# Shaping a nanobody against a YCII-related domain

The target, a YCII-related domain-containing protein from Hypocreales: MDSEWLVIIQDRKDAGEKRTTSLNGHLAGMAKDPKDLWVLGGYCVAEHGKGNDTKLTGSALIARAPSKDIVEARIKNDSFYKDGVWDPETLMILPYVSTIRQPL

The starting binder, a nanobody: QVQLQESGGGLVQAGGSLRLSCTTSGLDFLRYALSWFRQAPGEEREFVGAIVLGDGVTDYADSVKGRFTISRDNAKNTFYLQMNSLKTEDTAVYYCAAKRNLLYRREEEYQYWGQGTQVTVSS

This is the structural model for those sequences.
Amino acid sequence: MDSEWLVIIQDRKDAGEKRTTSLNGHLAGMAKDPKDLWVLGGYCVAEHGKGNDTKLTGSALIARAPSKDIVEARIKNDSFYKDGVWDPETLMILPYVSTIRQPL
Amino acid sequence: QVQLQESGGGLVQAGGSLRLSCTTSGLDFLRYALSWFRQAPGEEREFVGAIVLGDGVTDYADSVKGRFTISRDNAKNTFYLQMNSLKTEDTAVYYCAAKRNLLYRREEEYQYWGQGTQVTVSS
Repeated sequence: MDSEWLVIIQDRKDAGEKRTTSLNGHLAGMAKDPKDLWVLGGYCVAEHGKGNDTKLTGSALIARAPSKDIVEARIKNDSFYKDGVWDPETLMILPYVSTIRQPL
Repeated sequence: QVQLQESGGGLVQAGGSLRLSCTTSGLDFLRYALSWFRQAPGEEREFVGAIVLGDGVTDYADSVKGRFTISRDNAKNTFYLQMNSLKTEDTAVYYCAAKRNLLYRREEEYQYWGQGTQVTVSS
């Protein structure tokens, strides 16, 4: 059976408006992925409680895939990676075991 | 508790414009996408457009691109659908809906729906 992989990646400091302009491609790509590939996704933020002024700083994801290489290839093909939103030097892909997970 | 209420529907002539409002409460705007759907009699509900609440990024169905615009007023917790160059085929009940999942193109799992507002476009 497929294993879980925890993905943490920060945005480049010079990403600027690239996250906004690439967001549709990023979300559309994830929507087309196999429906059980992404079991968790979310923003990293610089600070809670800022409302509309919230600064997004990166992404955290959990993927189900047979190998780390499959996850890495998918991350590198993502609009955020290709368009310079994500900082490649910060990418972490860790083998992971979910023990508690509740729906939103 | 998330609540959504549409308003602003009505009768308008083809070529005209109309602005719908969706007043919201209980949305955590970093975690939600808000979408507009419509349903003509005897048809399935269809996606019209979405706004990702945290980033303010919008997307639209091909049938309405260039004619419809989604915007927001965060101070009023209100989102708008500006409909321009209306056609008779735009006649439908329009709904706003929210999901706690930013993949708005996966149209399943919308959890919260308004009651709908009727838009009628006459020739």

The site is a helical stretch of the target from Arg19 to Ala31, flanked by loops and a strand carrying Tyr43. The binder's CDR2 lies against target Leu23 and Asn24, CDR3 covers Leu27 through Lys35, and CDR1 reaches Asn52 and Thr54. Numbering is sequential along each chain and follows no antibody scheme.

All structures and binding outcomes here are computed, and none has been checked by experiment. Each candidate is built on the baseline, the best design so far, and compared with it.

## CDR2 and the edges of the site

The first candidate, D55F, replaces a CDR2 aspartate resting on target Leu23. Here's what it does in the model: it raises affinity. Phe55 contacts target Leu23, Tyr43 and Leu56, a hydrophobic patch that probably suits a ring better than a charge. Binder Leu30 gains a backbone hydrogen bond to target Tyr43, which binder Leu102 leaves. This becomes the baseline.

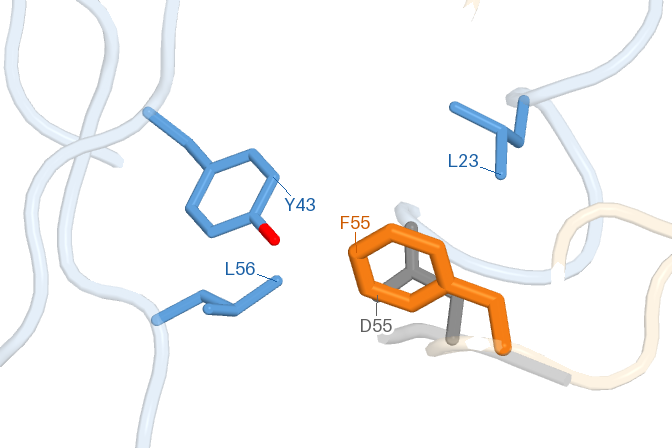
D55F beside target Leu23, Tyr43 and Leu56, with the old side chain gray, the new one orange and target residues blue. Throughout, dashed lines are the polar contacts of just the one model drawn; the description keeps to bonds found in a majority of the models.

R105K changes a CDR3 arginine that grazes target Ala31. Here is the call: predicted binding is down. Lysine keeps the charge and brushes target Ala28 and Ala31, so contacts do not explain the loss.

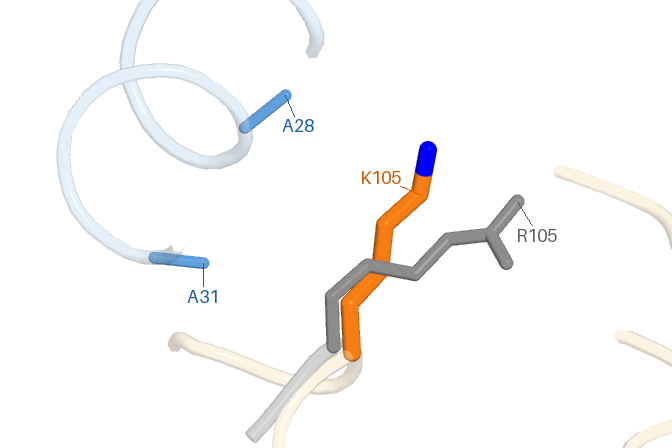
R105K near target Ala28 and Ala31.

Next come R31G and F55L together. Binder Arg31 skims target Tyr43, while Phe55 covers the hydrophobic patch. Applied to this binder, the pair is predicted to be roughly neutral. Gly31 makes no steady contact, and Leu55 trades target Tyr43 for Arg19. Binder Leu102 regains Tyr43 as Leu30 loses its hydrogen bond, changes that may cancel. The baseline stands.

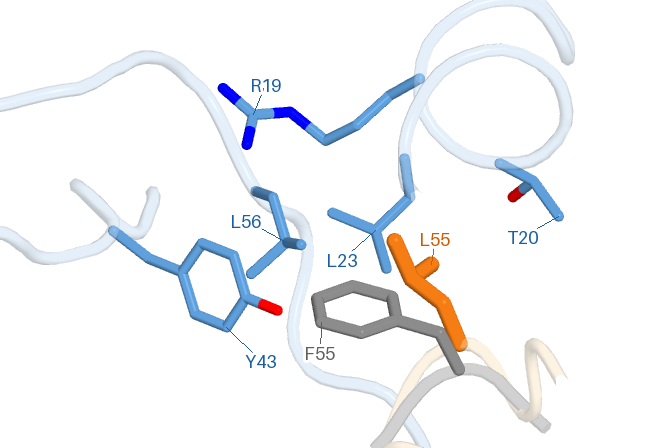
F55L among target Arg19, Thr20, Leu23, Tyr43 and Leu56.

Another candidate combines V52A, Y104P and R106K. Binder Val52 touches target Leu23, and Tyr104 hydrogen-bonds to target Asn24 and leans on Leu27. Binder Arg106 bonds to the backbone of target Met30, Ala31 and Asp33, lying against Ala31 and Lys35. If these replacements are made, predicted binding is far poorer. No reliable pose emerges. Lost hydrogen bonds are a plausible cause, but no single replacement can be blamed.

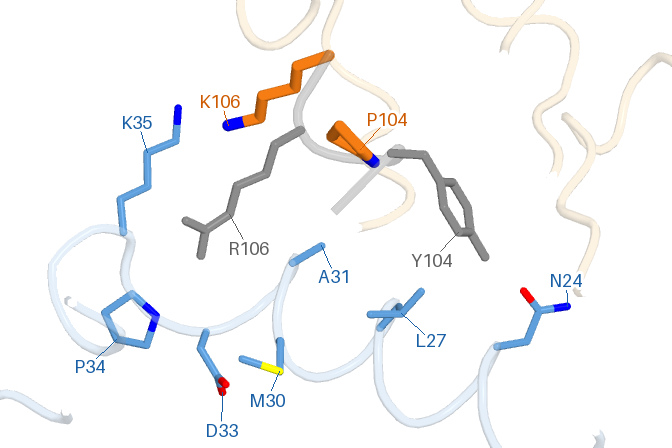
R106K and Y104P, overlaid on the earlier pose, with target Asn24, Leu27, Met30, Ala31 and Asp33 to Lys35.

R31G alone removes the arginine skimming target Tyr43. With it in place, modelled binding falls. Gly31 still grazes Tyr43, leaving the cause unclear.

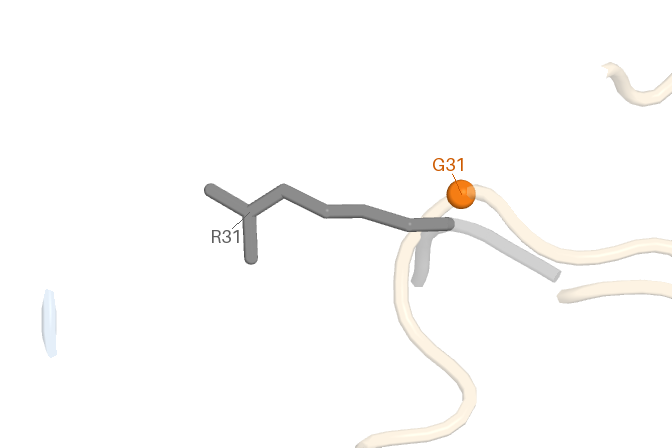
R31G, with no target residue near enough to draw.

F55L with D59G alters the patch-covering phenylalanine and an aspartate just touching target Asn24. The pair likely disfavors complex formation in the model. Leu55 keeps target Leu23 and Leu56 but not Tyr43, and Gly59 still brushes Asn24. Binder Arg105 gains target Ala28, but Phe29 leaves target Gly51 and Asn52, and Tyr104 leaves target Leu27. The losses may outweigh the gain.

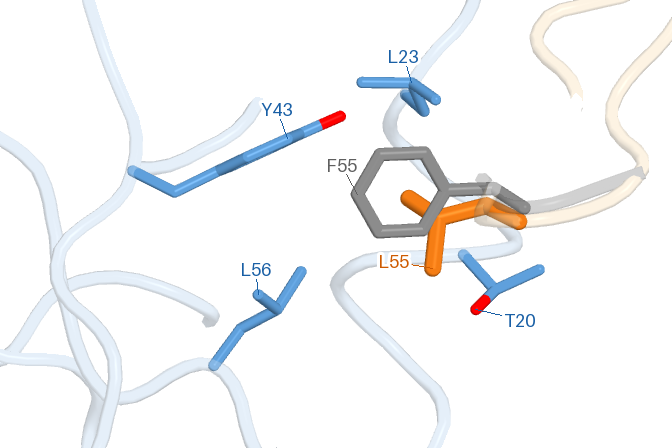
F55L with target Thr20, Leu23, Tyr43 and Leu56.

## CDR1 and the target's loops

L30T and L103F arrive together. Binder Leu30 bonds to target Tyr43 through its backbone and contacts Tyr43 and Thr54, while Leu103 sits on target Leu27 and Met30. Here's what they do: they sharply lower predicted affinity. The binder cannot be placed with confidence. Threonine offers less hydrophobic surface and phenylalanine needs more room, so either could be responsible.

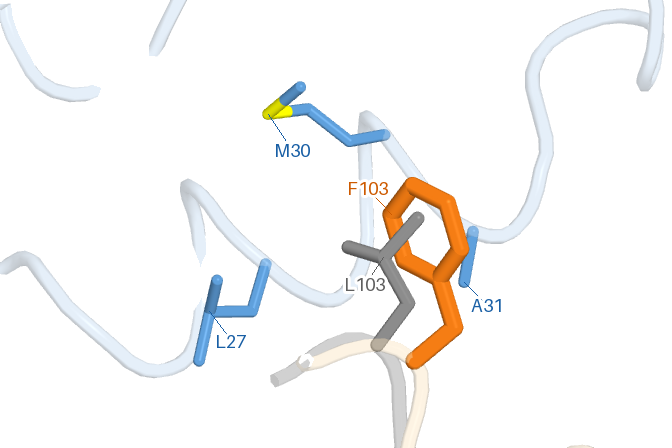
L103F beside target Leu27, Met30 and Ala31.

F29S replaces the binder ring lying on target Gly51 and Asn52. The computed call is that binding is down. Ser29 holds no steady contact, and binder Leu30 slips off target Thr54. The ring's bulk may help position CDR1.

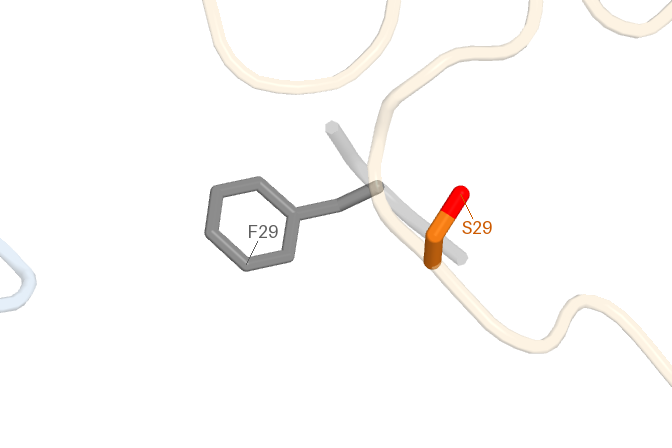
F29S, with the old binder overlaid on the new pose and no target residue near enough to draw.

F29Q changes the same ring, alongside E108A, at a binder glutamate salt-bridged to target Lys35. Applied here, the pair is predicted to be severely detrimental. There is no dependable pose. Giving up both the ring and the charge pair may cost too much, though their shares are unknown.

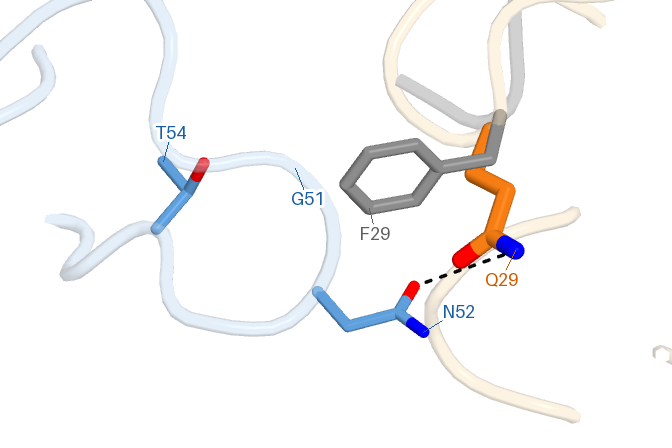
F29Q near target Gly51, Asn52 and Thr54.

## Along the helix and the Tyr43 patch

D59H replaces the binder aspartate grazing target Asn24. If it is made, binding is expected to be much poorer. The model finds no convincing pose. So light a contact explains little, although histidine may be too bulky here.

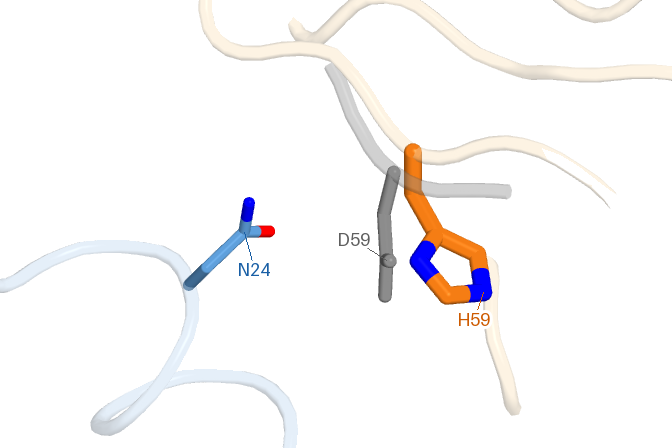
D59H beside target Asn24.

The next candidate carries R31G, G54I and D59G. Binder Arg31 and Asp59 lightly touch target Tyr43 and Asn24 respectively, and Gly54 has no steady partner. With these in place, predicted binding stays about level. Ile54 reaches target Tyr43, which Gly31 still skims, and binder Phe55 adds target Arg19. Perhaps offsetting this, Gly59 loses contact and binder Tyr104 leaves target Leu27. The baseline is unchanged.

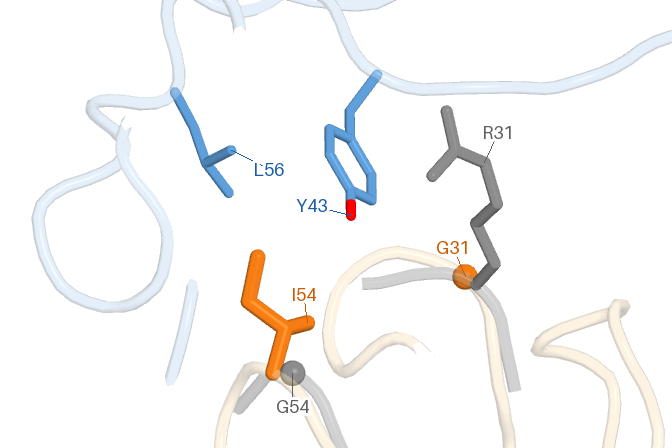
G54I and R31G with target Tyr43 and Leu56.

L103D and R106K alter the binder leucine on target Leu27 and Met30 and the arginine bonded to the target backbone. Together they likely disfavor the modelled complex strongly. No trustworthy pose remains. Aspartate would face hydrophobic residues, and lysine cannot reproduce arginine's spread of hydrogen bonds; either may matter.

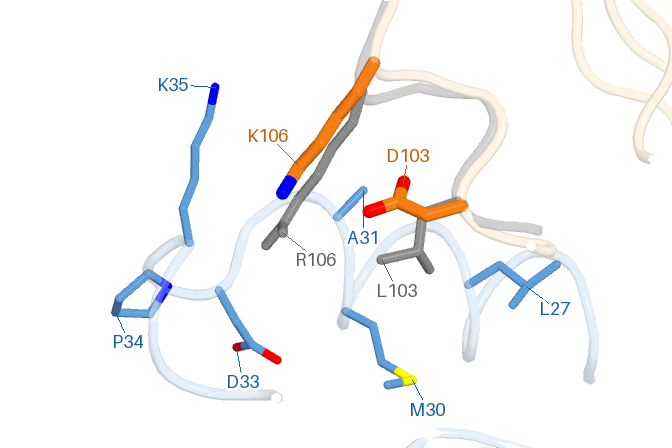
R106K and L103D, overlaid on the earlier pose, with target Leu27, Met30, Ala31 and Asp33 to Lys35.

R31G, F55L and D59G now combine, changing the binder's light contacts with target Tyr43 and Asn24 and its ring on the patch. Here's what the trio does: it raises predicted affinity. Leu55 meets target Arg19, Leu23 and Leu56, Gly31 grazes Tyr43, and Gly59 has no steady partner. Binder Leu30, Leu102 and Arg105 gain target Leu56, Tyr43 and Ala28 respectively. Leu30 gives up its hydrogen bond and target Thr54, and binder Tyr104 leaves target Leu27. Neither pair tried from this trio helped, so the benefit seems to depend on the combination, perhaps through resettled loops. This is the new baseline.

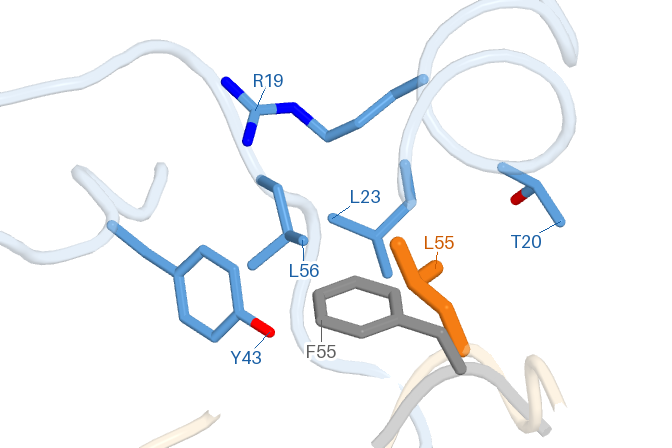
F55L amid target Arg19, Thr20, Leu23, Tyr43 and Leu56.

L55W and V57T change that binder leucine and a valine lying along target Thr20, Leu23 and Asn24. Here is the call: modelled binding is far down. The placement becomes uncertain. Tryptophan may crowd the patch, or threonine may be too polar beside target Leu23.

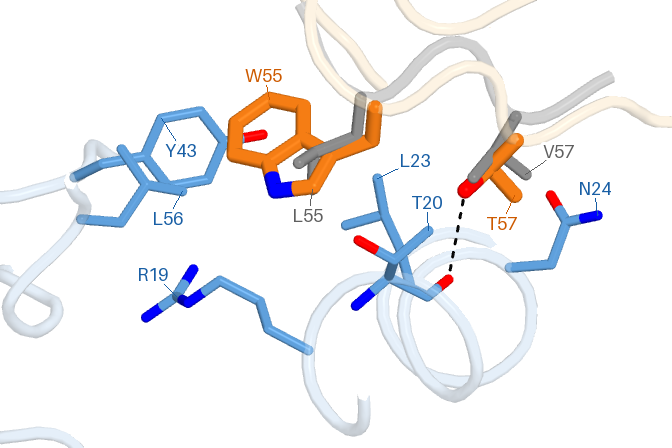
L55W and V57T with target Arg19, Thr20, Leu23, Asn24, Tyr43 and Leu56.

F29W pairs with G54I. Binder Phe29 now only brushes target Asn52, and Gly54 has no steady contact. Applied to this baseline, the pair is predicted to be beneficial. Trp29 has no steady partner, whereas Ile54 nestles against target Tyr43 and Leu56. Binder Leu30 and Leu102 yield their packing on this patch, and Leu30 recovers its hydrogen bond to Tyr43 and its contact with target Thr54. Filling the patch is a plausible reason, though neither replacement is tested alone. Both are carried forward.

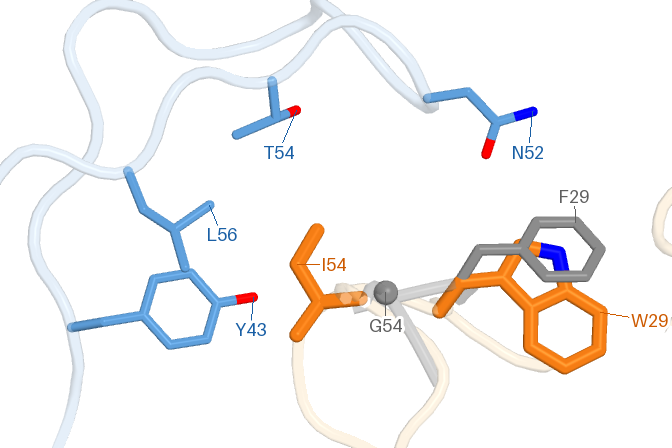
G54I and F29W with target Tyr43, Asn52, Thr54 and Leu56.

L55F restores a ring where the binder's leucine touches target Arg19, Leu23 and Leu56. If it is made, predicted binding is far poorer. Phe55 keeps those partners, but binder Val57 loses target Thr20, a small change for so large a drop. Since phenylalanine served well earlier, its fit probably depends on the surrounding loops.

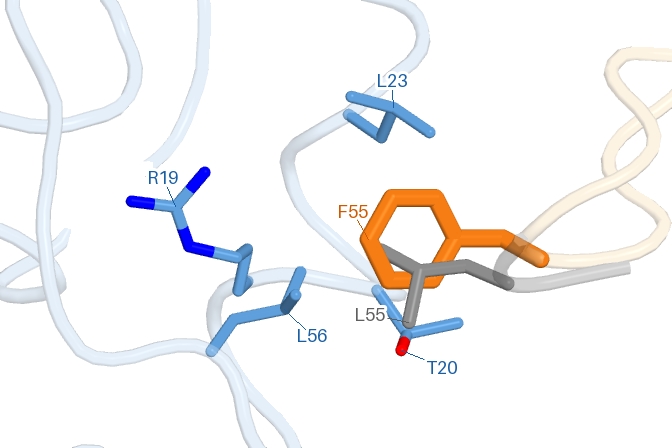
L55F beside target Arg19, Thr20, Leu23 and Leu56.

## CDR3 at the end of the helix

L103A and R106H change the binder's contact with target Leu27 and Met30 and its bonds to the target backbone. With both in place, computed binding falls steeply. No credible pose is found. Both side chains are shorter and may fail to reach their partners.

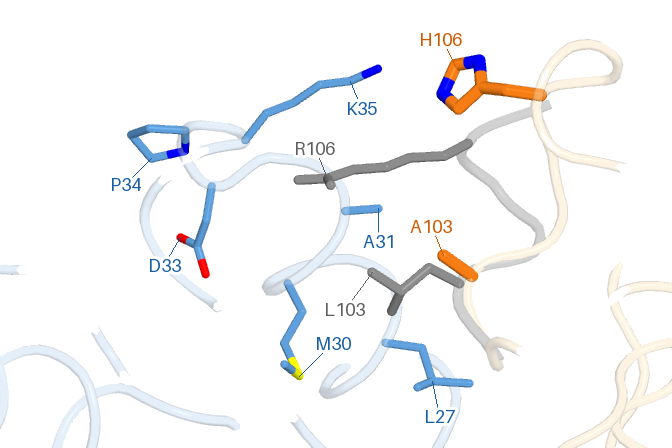
R106H and L103A, overlaid on the earlier pose, with target Leu27, Met30, Ala31 and Asp33 to Lys35.

L103P changes only the binder leucine on target Leu27 and Met30. In the model, it likely disfavors complex formation heavily. The pose is unresolved. Proline may both remove hydrophobic packing and distort CDR3.

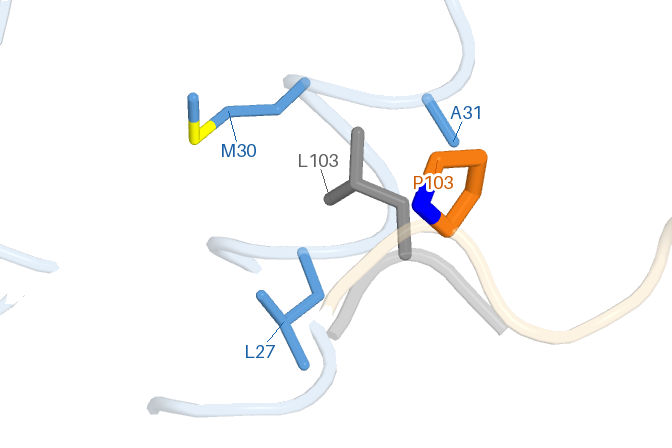
L103P, overlaid on the earlier pose, with target Leu27, Met30 and Ala31.

R105M replaces the binder arginine resting on target Ala28. Here's what it does: it greatly lowers predicted affinity. Met105 has no steady contact. Binder Tyr104 gains target Ala31 but loses its bond to Asn24, and Arg106 loses its bonds to target Met30 and Ala31. As lysine also fell short, arginine itself may hold its neighbors in position.

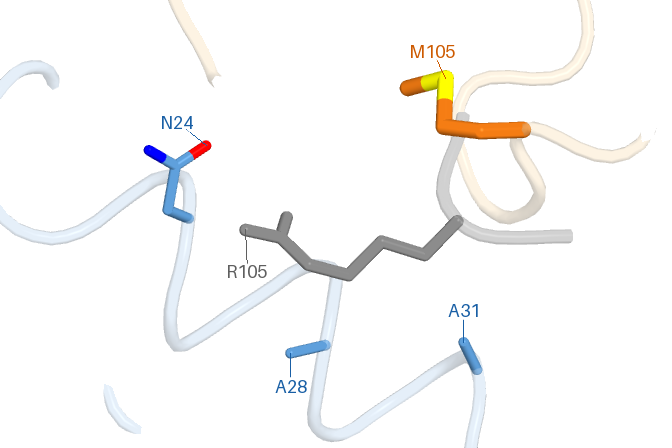
R105M near target Asn24, Ala28 and Ala31.

## What the target wants

The best design carries F29W, R31G, G54I, D55L and D59G, and is predicted to bind far better than the start, with a confidently modelled interface.

Its sequence: QVQLQESGGGLVQAGGSLRLSCTTSGLDWLGYALSWFRQAPGEEREFVGAIVLILGVTGYADSVKGRFTISRDNAKNTFYLQMNSLKTEDTAVYYCAAKRNLLYRREEEYQYWGQGTQVTVSS

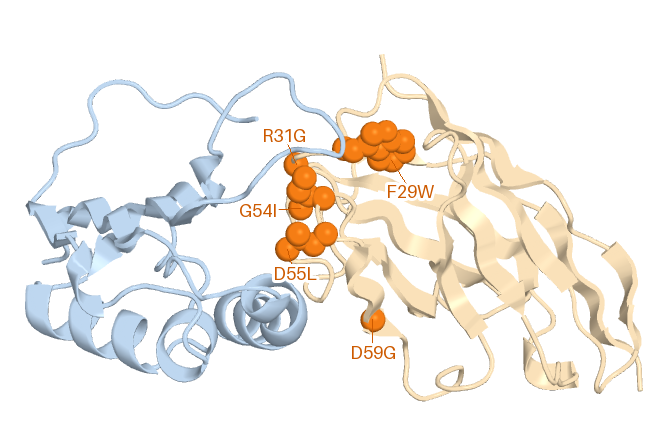
The whole final complex, with the target pale blue, the binder pale orange and side chains that differ from the start as orange spheres.

The predictions favor hydrophobic CDR2 side chains over target Leu23, Tyr43 and Leu56: Ile54 and Leu55, supported by Val52 and Val57. Backbone hydrogen bonds from binder Leu30 to target Tyr43 and from binder Thr58 to target Asn24 frame this patch.

In CDR3 they favor keeping Leu103 on target Leu27 and Met30, Tyr104 bonded to target Asn24, Arg105 against target Ala28, Arg106 on the target backbone, and Glu108 paired with target Lys35. The evidence is most direct for Leu103 and Arg105, which were replaced singly.

They argue against serine at binder position 29, histidine at 59, proline at 103, and either aspartate or, in the final setting, an aromatic ring at 55. Glycines at binder positions 31 and 59 are favored only together with Leu55, so replacements here are best judged in combination.